Mutating a minibinder against a Fructobacillus acetyltransferase

A phenylalanine sits in a surface loop of the target, a putative GNAT-family acetyltransferase from Fructobacillus. With an aspartate beside it and a leucine and two valines nearby, it forms a hydrophobic patch with a charged edge. A 66-residue minibinder is modelled with its second helix across this patch. All structures and binding changes described here are computed predictions, not laboratory measurements.

Target sequence: MKSRELALTDEVVYKNYKNSWKEKMVPTSSFTNQTFPDFVQKLKDDKVNKDGKFVPAETLFLFVNDVIVGSVQIRYDLTENLMIEGGHIGYGVSPDFRGLGYGNQLLELGLEKLRQKGIHQAVLTCNSSNENSKKIILKKHGILDARYSIEDKIKERYLINITS

Starting binder sequence: MSEEEKKKYKRAKEIASKYGVYLNPELIPGQKALEVALRFARSFHRQGKLTEKEFKEIEKKLEELR

Predicted structure:
Amino acid sequence: MKSRELALTDEVVYKNYKNSWKEKMVPTSSFTNQTFPDFVQKLKDDKVNKDGKFVPAETLFLFVNDVIVGSVQIRYDLTENLMIEGGHIGYGVSPDFRGLGYGNQLLELGLEKLRQKGIHQAVLTCNSSNENSKKIILKKHGILDARYSIEDKIKERYLINITS
Amino acid sequence: MSEEEKKKYKRAKEIASKYGVYLNPELIPGQKALEVALRFARSFHRQGKLTEKEFKEIEKKLEELR
């Protein structure tokens, strides 16, 4: 099991991952690029917020048996919008591999990346109805910070203290 | 893990490895090992890394451990 950035040689395995999602949007990354090399470069540029449009963000993929089972995006700064939805860490597990503990592994990876950057309190959000996300957050000792309504959905914000 | 679960894990790992599927012991307690192996075998078959015959063989062997 290995977590890393995409490389140019990962096009086939990435397309298999992308195509495993039945939803239009694959969580944790923008992947509507013109070419795969442009997508890989965009993810590199996101790490330093090269175009200044967002926050510094790192996207990592979890490889198991040469298959991508999930991905995580770590955002190293917070906007007002990220405090409401998104937080520091967004992740997703391929539908083919859900329920096998990979979501917990992806959250652990995100928390470790924040720790390495000197960030010791992670902000996470989820829909109040998302029991799987809540279980994972609470298992990591997340503390409910706020609950609020957006467009008739109840959102919850959690804080996870990251120890050194 | 009970001794019975350890035996199932070891056997599932042996079966899966013959088809190129490697189990992560940190994520895979006993019964979950069979499900993980089946999920990767199905993914490999969909991707053309396993033939239909090979997929049916590993599927049968793993289901017999259940």
């Amino acid at each position: 099991m290995k977590s890393r950035e995409l490389a140019l040689t990962d096009e086939v395995v990435y397309k298999n991952y992308k195509n495993s999602w039945k939803e239009k949007m694959v969580p944790t990354s923008s992947f509507t690029n013109q070419t795969f090399p442009d997508f890989v470069q965009k993810l590199k540029d996101d790490k330093v917020n090269k175009d200044g449009k967002f926050v510094p963000a790192e996207t990592l993929f979890l490889f198991v048996n040469d298959v991508i089972v999930g991905s995580v995006q770590i955002r190293y700064d917070l906007t007002e919008n990220l405090m409401i939805e998104g937080g520091h860490i967004g992740y997703g597990v391929s539908p083919d591999f859900r329920g096998l503990g990979y979501g917990n592994q992806l959250l652990e990876l995100g928390l470790e990346k924040l720790r390495q950057k000197g960030i010791h309190q992670a902000v996470l959000t989820c829909n109040s109805s998302n029991e799987n996300s809540k279980k994972i957050i609470l298992k990591k000792h997340g503390i409910l910070d706020a609950r609020y309504s957006i467009e008739d959905k109840i959102k919850e914000r959690y804080l996870i203290n990251i120890t050194s | 893990m009970s001794e019975e679960e350890k035996k199932k894990y070891k056997r599932a790992k042996e079966i899966a490895s013959k088809y190129g599927v490697y189990l992560n012991p940190e994520l895979i307690p006993g019964q979950k090992a069979l499900e993980v192996a089946l999920r990767f075998a199905r993914s490999f078959h969909r991707q053309g890394k396993l033939t239909e015959k090979e997929f049916k063989e590993i599927e049968k062997k793993l289901e017999e451990l259940r």

In the starting model, binder Phe40 lies against the target's Phe97, Val64, Asn65, Val67 and Val69. Along the same helix, Arg39 reaches the target loop around Phe97, Arg46 forms a salt bridge with target Asp96, and Gln47 hydrogen-bonds to target Asn16. The binder loop preceding this helix touches target Met1 and Asn65. Every mutation below is in the binder, and each mutant is compared with the parent sequence, meaning the best design up to that point.

Mutant 1. The binder is altered by Arg39Leu, and its predicted grip on the target stays about as it was. Arg39, in the second helix, hydrogen-bonds to the backbone of target Asp96 and Arg98 while resting on target Phe97 and Leu100. A leucine side chain cannot form those bonds. The binder is modelled in a different pose, with Leu39 against target Glu80, Met83 and Ile84, so the tie does not show that leucine suits the original site. The mutation is not kept.

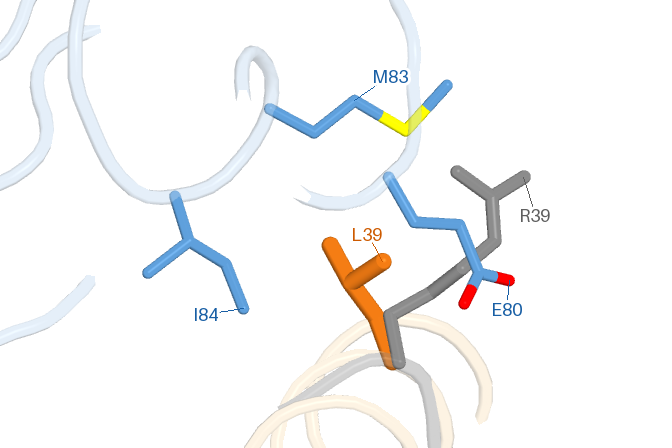
Arg39Leu beside target Glu80, Met83 and Ile84, with the parent binder laid onto the new pose, the old side chain in gray, the new one in orange and target residues in blue. In every panel, a dashed line is a polar contact in that particular model; the text counts only contacts that most of the models share.

Mutant 2. The Ser43Ile change seems to do little to predicted binding. Ser43, one helical turn beyond Phe40, only grazes target Val67 and Phe97. The larger isoleucine rests against target Asp96 and Phe97, but binder Phe44 loses its contact with target Val67. The gain and the loss may cancel, and serine stays.

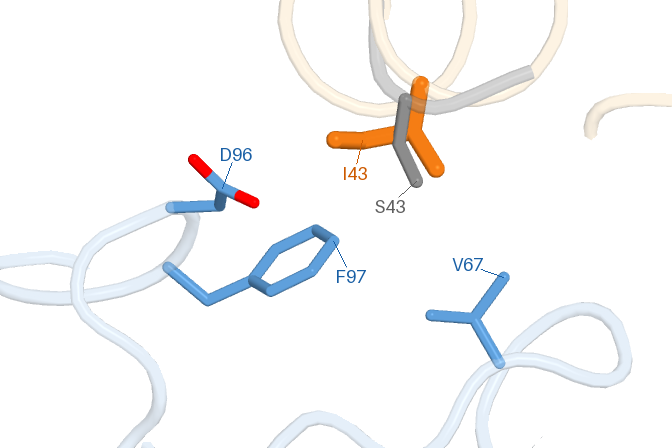
Ser43Ile with target Val67, Asp96 and Phe97.

Mutant 3. Leu27Ile behaves in the prediction as a binder roughly equivalent to the parent sequence. At this loop position, both isomers lie against target Met1. Moving the branch point of the side chain apparently matters little next to a flexible methionine, and leucine is retained.

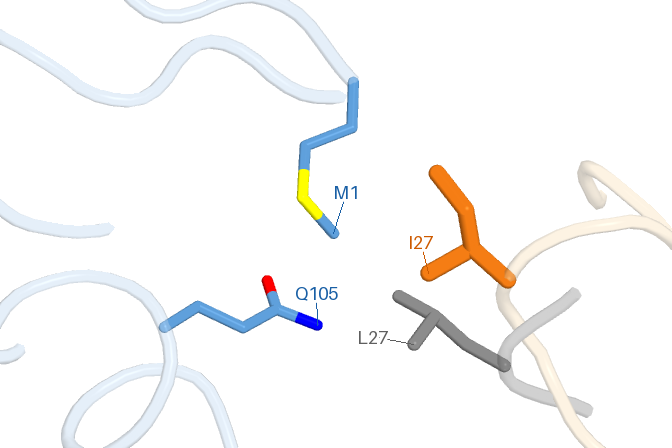
Leu27Ile near target Met1 and Gln105, with the parent binder superimposed on the new pose.

Mutant 4. For Arg39Gln, the computed verdict is destabilizing for binding. Where arginine bonds to the backbone of target Asp96 and Arg98, the glutamine mutant cannot be placed reliably on the target. Glutamine can donate hydrogen bonds, but it is shorter and uncharged, so it may fail to hold the same backbone carbonyls. Arg39 remains.

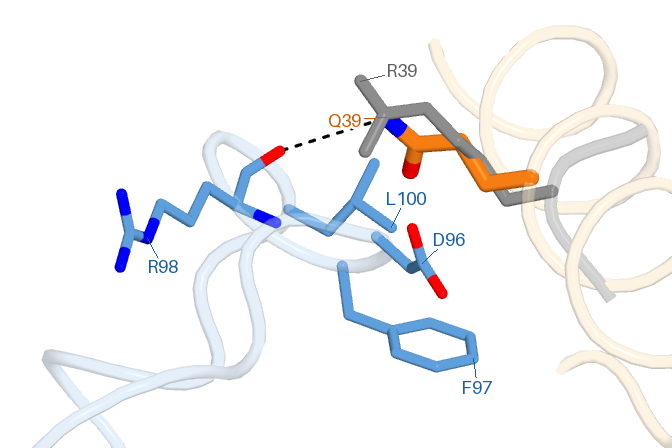
Arg39Gln with target Asp96, Phe97, Arg98 and Leu100.

Mutant 5. The binder carrying Val21Leu is predicted to underperform the parent sequence. Val21 lies in the binder loop and makes only glancing contact with target Asn65, while the leucine mutant has no dependable docked position. So slight a starting contact does not explain the loss. The mutation is discarded.

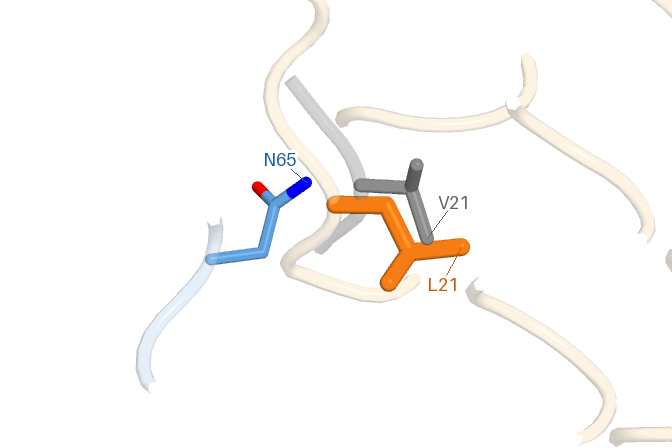
Val21Leu with target Asn65.

Mutant 6. Altering the binder by Phe40Ser loosens its predicted grip. The phenylalanine ring spans the hydrophobic patch, from target Val64, Val67 and Val69 to target Phe97. With serine, the model finds no convincing arrangement of the two proteins, probably because a small hydroxyl side chain leaves that nonpolar surface uncovered. Phe40 is kept.

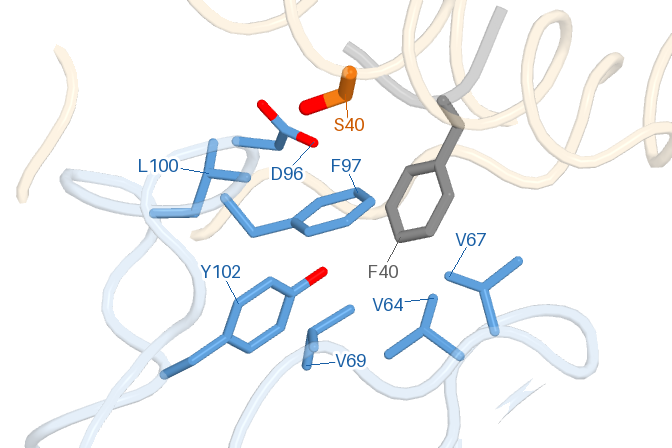
Phe40Ser with target residues including Val64, Val67, Val69 and Phe97.

Mutant 7. The Val21Ile change seems to help predicted binding. Isoleucine, like valine, only brushes target Asn65, so the contacts offer no explanation. Both residues branch at the beta carbon, whereas leucine does not, which might matter for the shape of the binder loop. This mutant becomes the parent sequence.

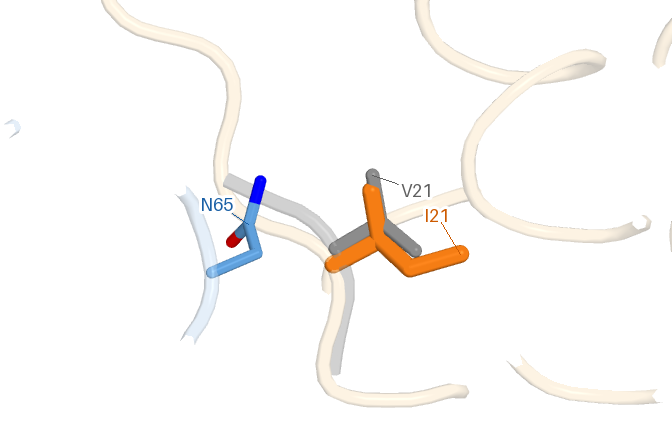
Val21Ile with target Asn65.

Mutant 8. Pro25Val behaves as an improved binder in the prediction. Pro25 has no consistent contact with the target, and valine merely skims target Met1. The larger changes lie farther along the binder loop: Ile28 now rests on target Tyr102 and Gln105, and Gln31 hydrogen-bonds to the backbone of target Leu100. In exchange, binder Leu27 leaves target Met1, and binder Lys32 loses a bond to the backbone of target Gly99. Removing proline's constraint on the backbone plausibly lets the loop settle differently. Val25 joins Ile21 in the parent sequence.

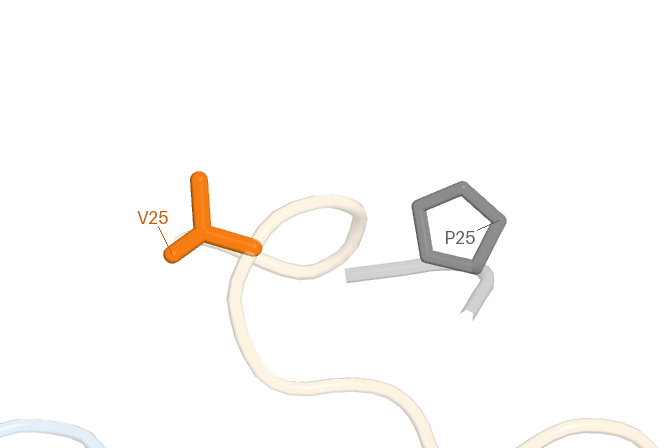
Pro25Val, with the parent binder laid onto the new pose and no target residue near enough to be drawn.

Mutant 9. For Gln31Val + Arg39Met + Lys49Arg, the computed verdict is strongly destabilizing for binding. Each original residue hydrogen-bonds to the target backbone: Gln31 at target Leu100, Arg39 at target Asp96 and Arg98, and Lys49, in the loop after the second helix, at target Asp66. The mutant has no reliable pose. Valine and methionine side chains cannot donate such bonds, a likely cause, but the loss cannot be assigned to any one mutation. None is carried forward.

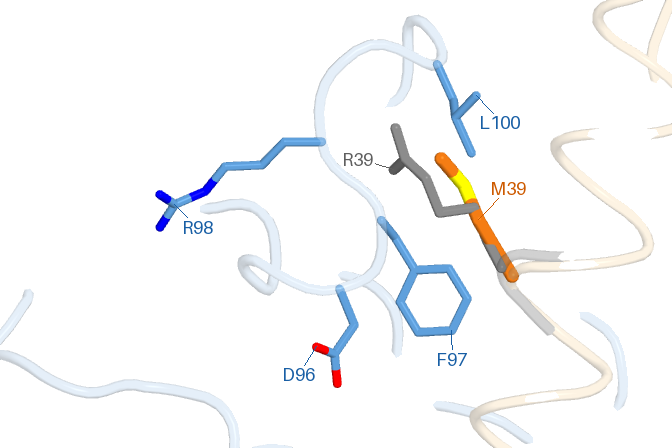
Arg39Met, one of the three mutations, with target Asp96, Phe97, Arg98 and Leu100.

Mutant 10. Carrying Arg39Val alone, the binder is predicted to fall far short of the parent sequence. No trustworthy complex emerges to replace the one in which arginine holds the target loop. Valine offers no side-chain hydrogen bonds to target Asp96 or Arg98, and its beta branching is generally unfavorable in a helix. Either may contribute, and the parent sequence stands.

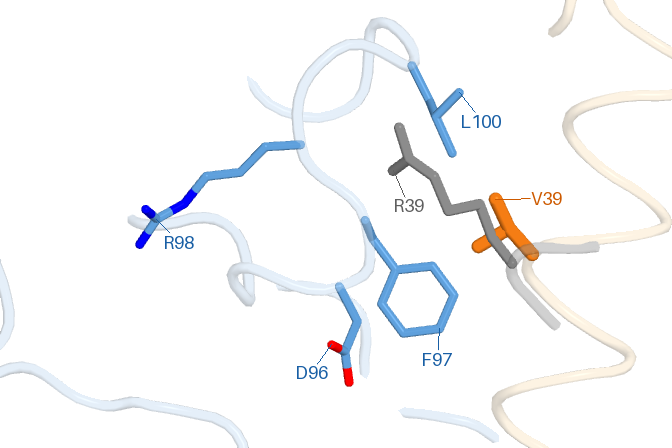
Arg39Val with target Asp96, Phe97, Arg98 and Leu100.

Mutant 11. The binder is altered by Arg39Trp, and its predicted grip is greatly loosened. Tryptophan has ample surface with which to cover target Phe97 and Leu100, as arginine does, yet the binder's placement becomes uncertain. A broad, rigid ring presumably cannot follow the path that a slender arginine takes to the target backbone. The mutation is dropped.

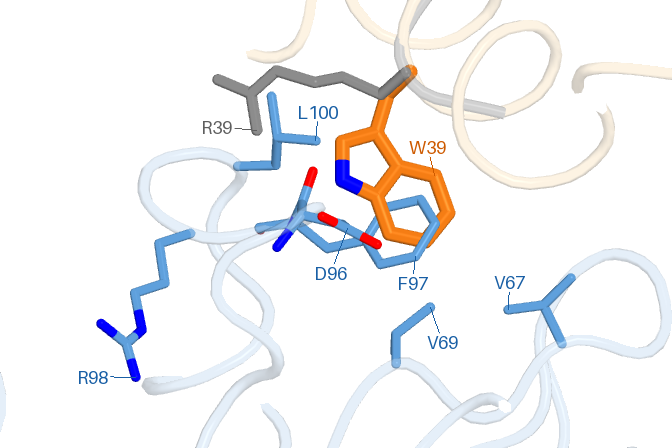
Arg39Trp laid onto the parent's pose, with target Val67, Val69, Asp96, Phe97, Arg98 and Leu100.

Mutant 12. The Ile21Val + Tyr22Pro + Ile28Glu change seems to help, according to the prediction. All three positions lie in the binder loop. Position 21 returns to valine and loses its faint contact with target Asn65. Pro22 preserves the backbone hydrogen bond that Tyr22 makes to that asparagine, showing that this bond does not need the aromatic ring. Glu28 keeps isoleucine's contact with target Met1 but gives up target Gly101, Tyr102 and Gln105. Elsewhere, binder Asn24 gains a backbone hydrogen bond to target Asn65 and binder Val25 settles against target Val64 and Asn65, while binder Phe40 loses target Val69. A closer fit around the target asparagine may outweigh the losses, although no single mutation can be credited. All three enter the parent sequence.

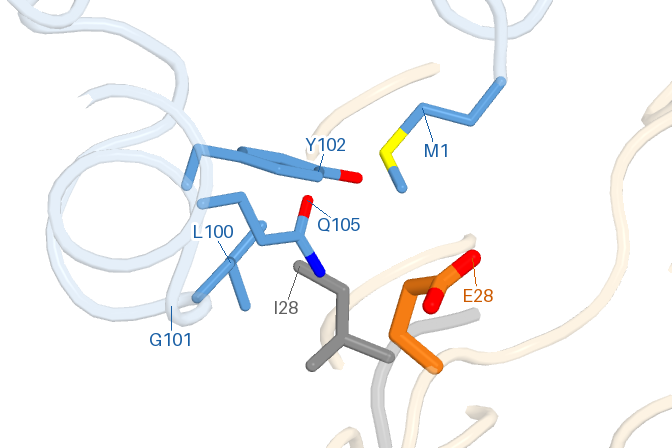
Ile28Glu, one of the three mutations, with target Met1, Leu100, Gly101, Tyr102 and Gln105.

Mutant 13. Arg39Leu, made in this new parent sequence, behaves in the prediction as a severely compromised binder. Leucine again removes the bonds to the backbone of target Asp96 and Arg98, and this time no credible pose appears. The same mutation is about neutral in mutant 1, where the binder shifts position and is compared with a less favored parent. An outcome thus depends on the sequence in which the mutation is made. Leucine is not adopted.

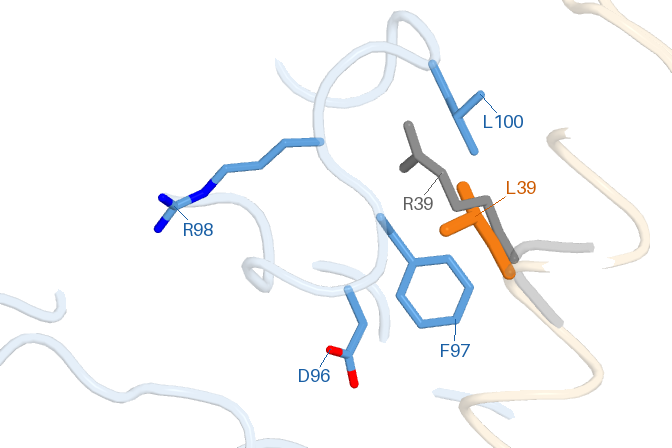
Arg39Leu with target Asp96, Phe97, Arg98 and Leu100.

Mutant 14. For Arg39Ala, the computed verdict is stabilizing for binding. Of arginine's contacts, alanine keeps only the one with target Phe97. Binder Glu35 also loses target Leu100, and binder Phe44 loses target Val67. However, binder Arg42, one turn along the helix, now hydrogen-bonds to the backbone of target Asp96. A reasonable inference is that alanine, which favors a helix, is small enough to let this second arginine take over, whereas the larger replacements remove the original bonds and still obstruct the approach. Ala39 is carried forward.

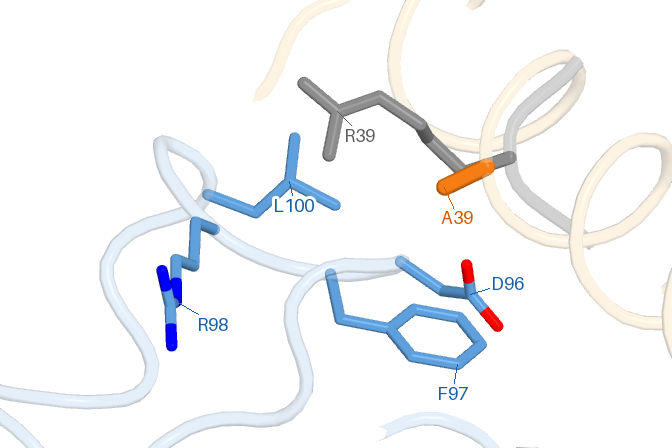
Arg39Ala with target Asp96, Phe97, Arg98 and Leu100.

Mutant 15. The binder carrying Gln31Met is expected to bind less well than the parent sequence. In the parent, this loop glutamine hydrogen-bonds both to the backbone of target Leu100 and to target Tyr102. Methionine is similar in size but simply leans on the tyrosine. That nonpolar contact apparently does not repay the lost bonds, and Gln31 stays.

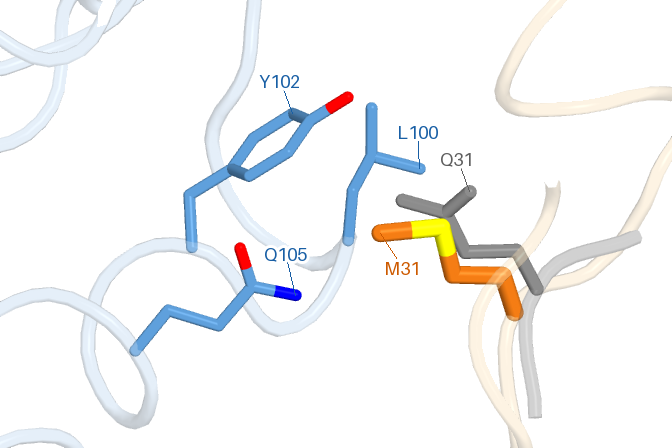
Gln31Met with target Leu100, Tyr102 and Gln105.

Mutant 16. Altering the binder by Gln31Phe + Ser43Trp + Phe44Tyr loosens its predicted grip sharply. Phe31 trades glutamine's hydrogen bonds for packing against target Leu100, Gly101, Tyr102 and Gln105. Where Ser43 rests only on target Phe97, Trp43 also reaches target Asn16, Ser20, Val67 and Asp96. Tyr44 just grazes target Asn65, replacing a phenylalanine that by now has no persistent contact. Meanwhile, binder Arg42 loses its bond to the backbone of target Asp96, and binder Arg46 parts from target Ser20. The added packing seems a poor exchange for the polar contacts, though the three effects cannot be separated. The set is rejected.

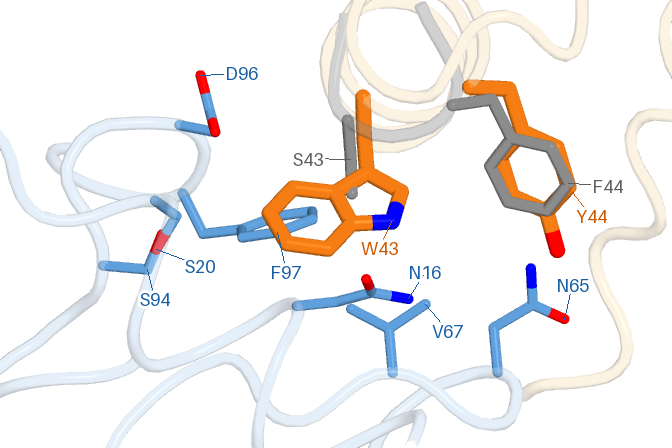
Ser43Trp + Phe44Tyr, two of the three mutations, with target residues including Asn16, Ser20, Asn65, Val67, Asp96 and Phe97.

Mutant 17. The Leu23Ile + Asn24Ser + Ser43Phe change seems to hurt predicted binding. In the binder loop, position 23 stays at the fringe of target Asn65, while Ser24 keeps the backbone bond to that residue and adds a side-chain bond. On the helix, Phe43 extends serine's contact with target Phe97 to target Val67 and Asp96, and binder Arg42 again loses its hydrogen bond. As in mutant 16, a ring at position 43 may displace the arginine, but neither mutant tests this alone. The parent sequence is unchanged.

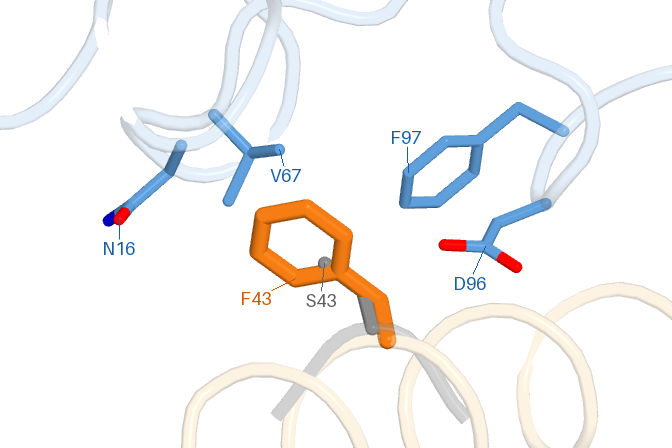
Ser43Phe, one of the three mutations, with target Asn16, Val67, Asp96 and Phe97.

The best design is therefore mutant 14, which differs from the start by Tyr22Pro + Pro25Val + Ile28Glu + Arg39Ala. It is predicted to bind far better than the starting binder, and its interface is modelled with confidence.

Final binder sequence: MSEEEKKKYKRAKEIASKYGVPLNVELEPGQKALEVALAFARSFHRQGKLTEKEFKEIEKKLEELR

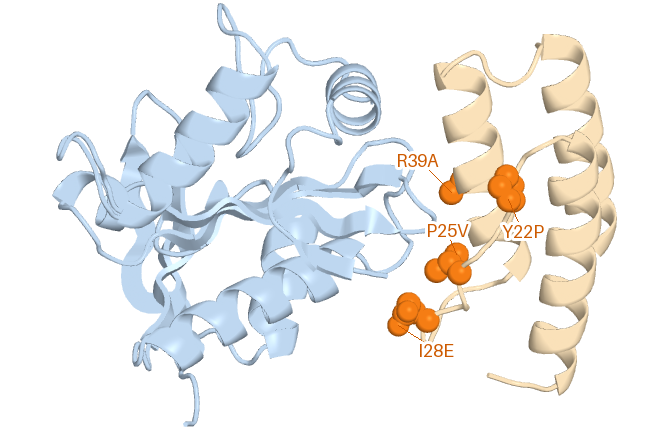
The whole final complex, with the target in pale blue, the binder in pale orange and the side chains that differ from the start as orange spheres.

Against this target, the predictions favor a hydrophobic center ringed by hydrogen bonds. Binder Phe40 supplies the large nonpolar side chain that covers target Val64, Val67 and Phe97. Beside it, position 39 does best as alanine, with binder Arg42 bonding to the backbone of target Asp96. Arginine at 39 is workable, while glutamine, valine, leucine and tryptophan do not support a reliable pose at this site. Long polar side chains complete the helix face, with Arg46 pairing with target Asp96 and Gln47 bonding to target Asn16, although neither is tested by mutation.

In the binder loop, the predictions favor backbone bonds from positions 22 and 24 to target Asn65, valine over proline at 25, and a hydrogen-bonding glutamine at 31 for target Leu100 and Tyr102. They disfavor shrinking Phe40 to a small polar residue, making position 31 nonpolar and, less certainly, placing an aromatic ring at 43, where serine suffices. Extra bulk around the patch is not expected to help when it costs hydrogen bonds to the target backbone.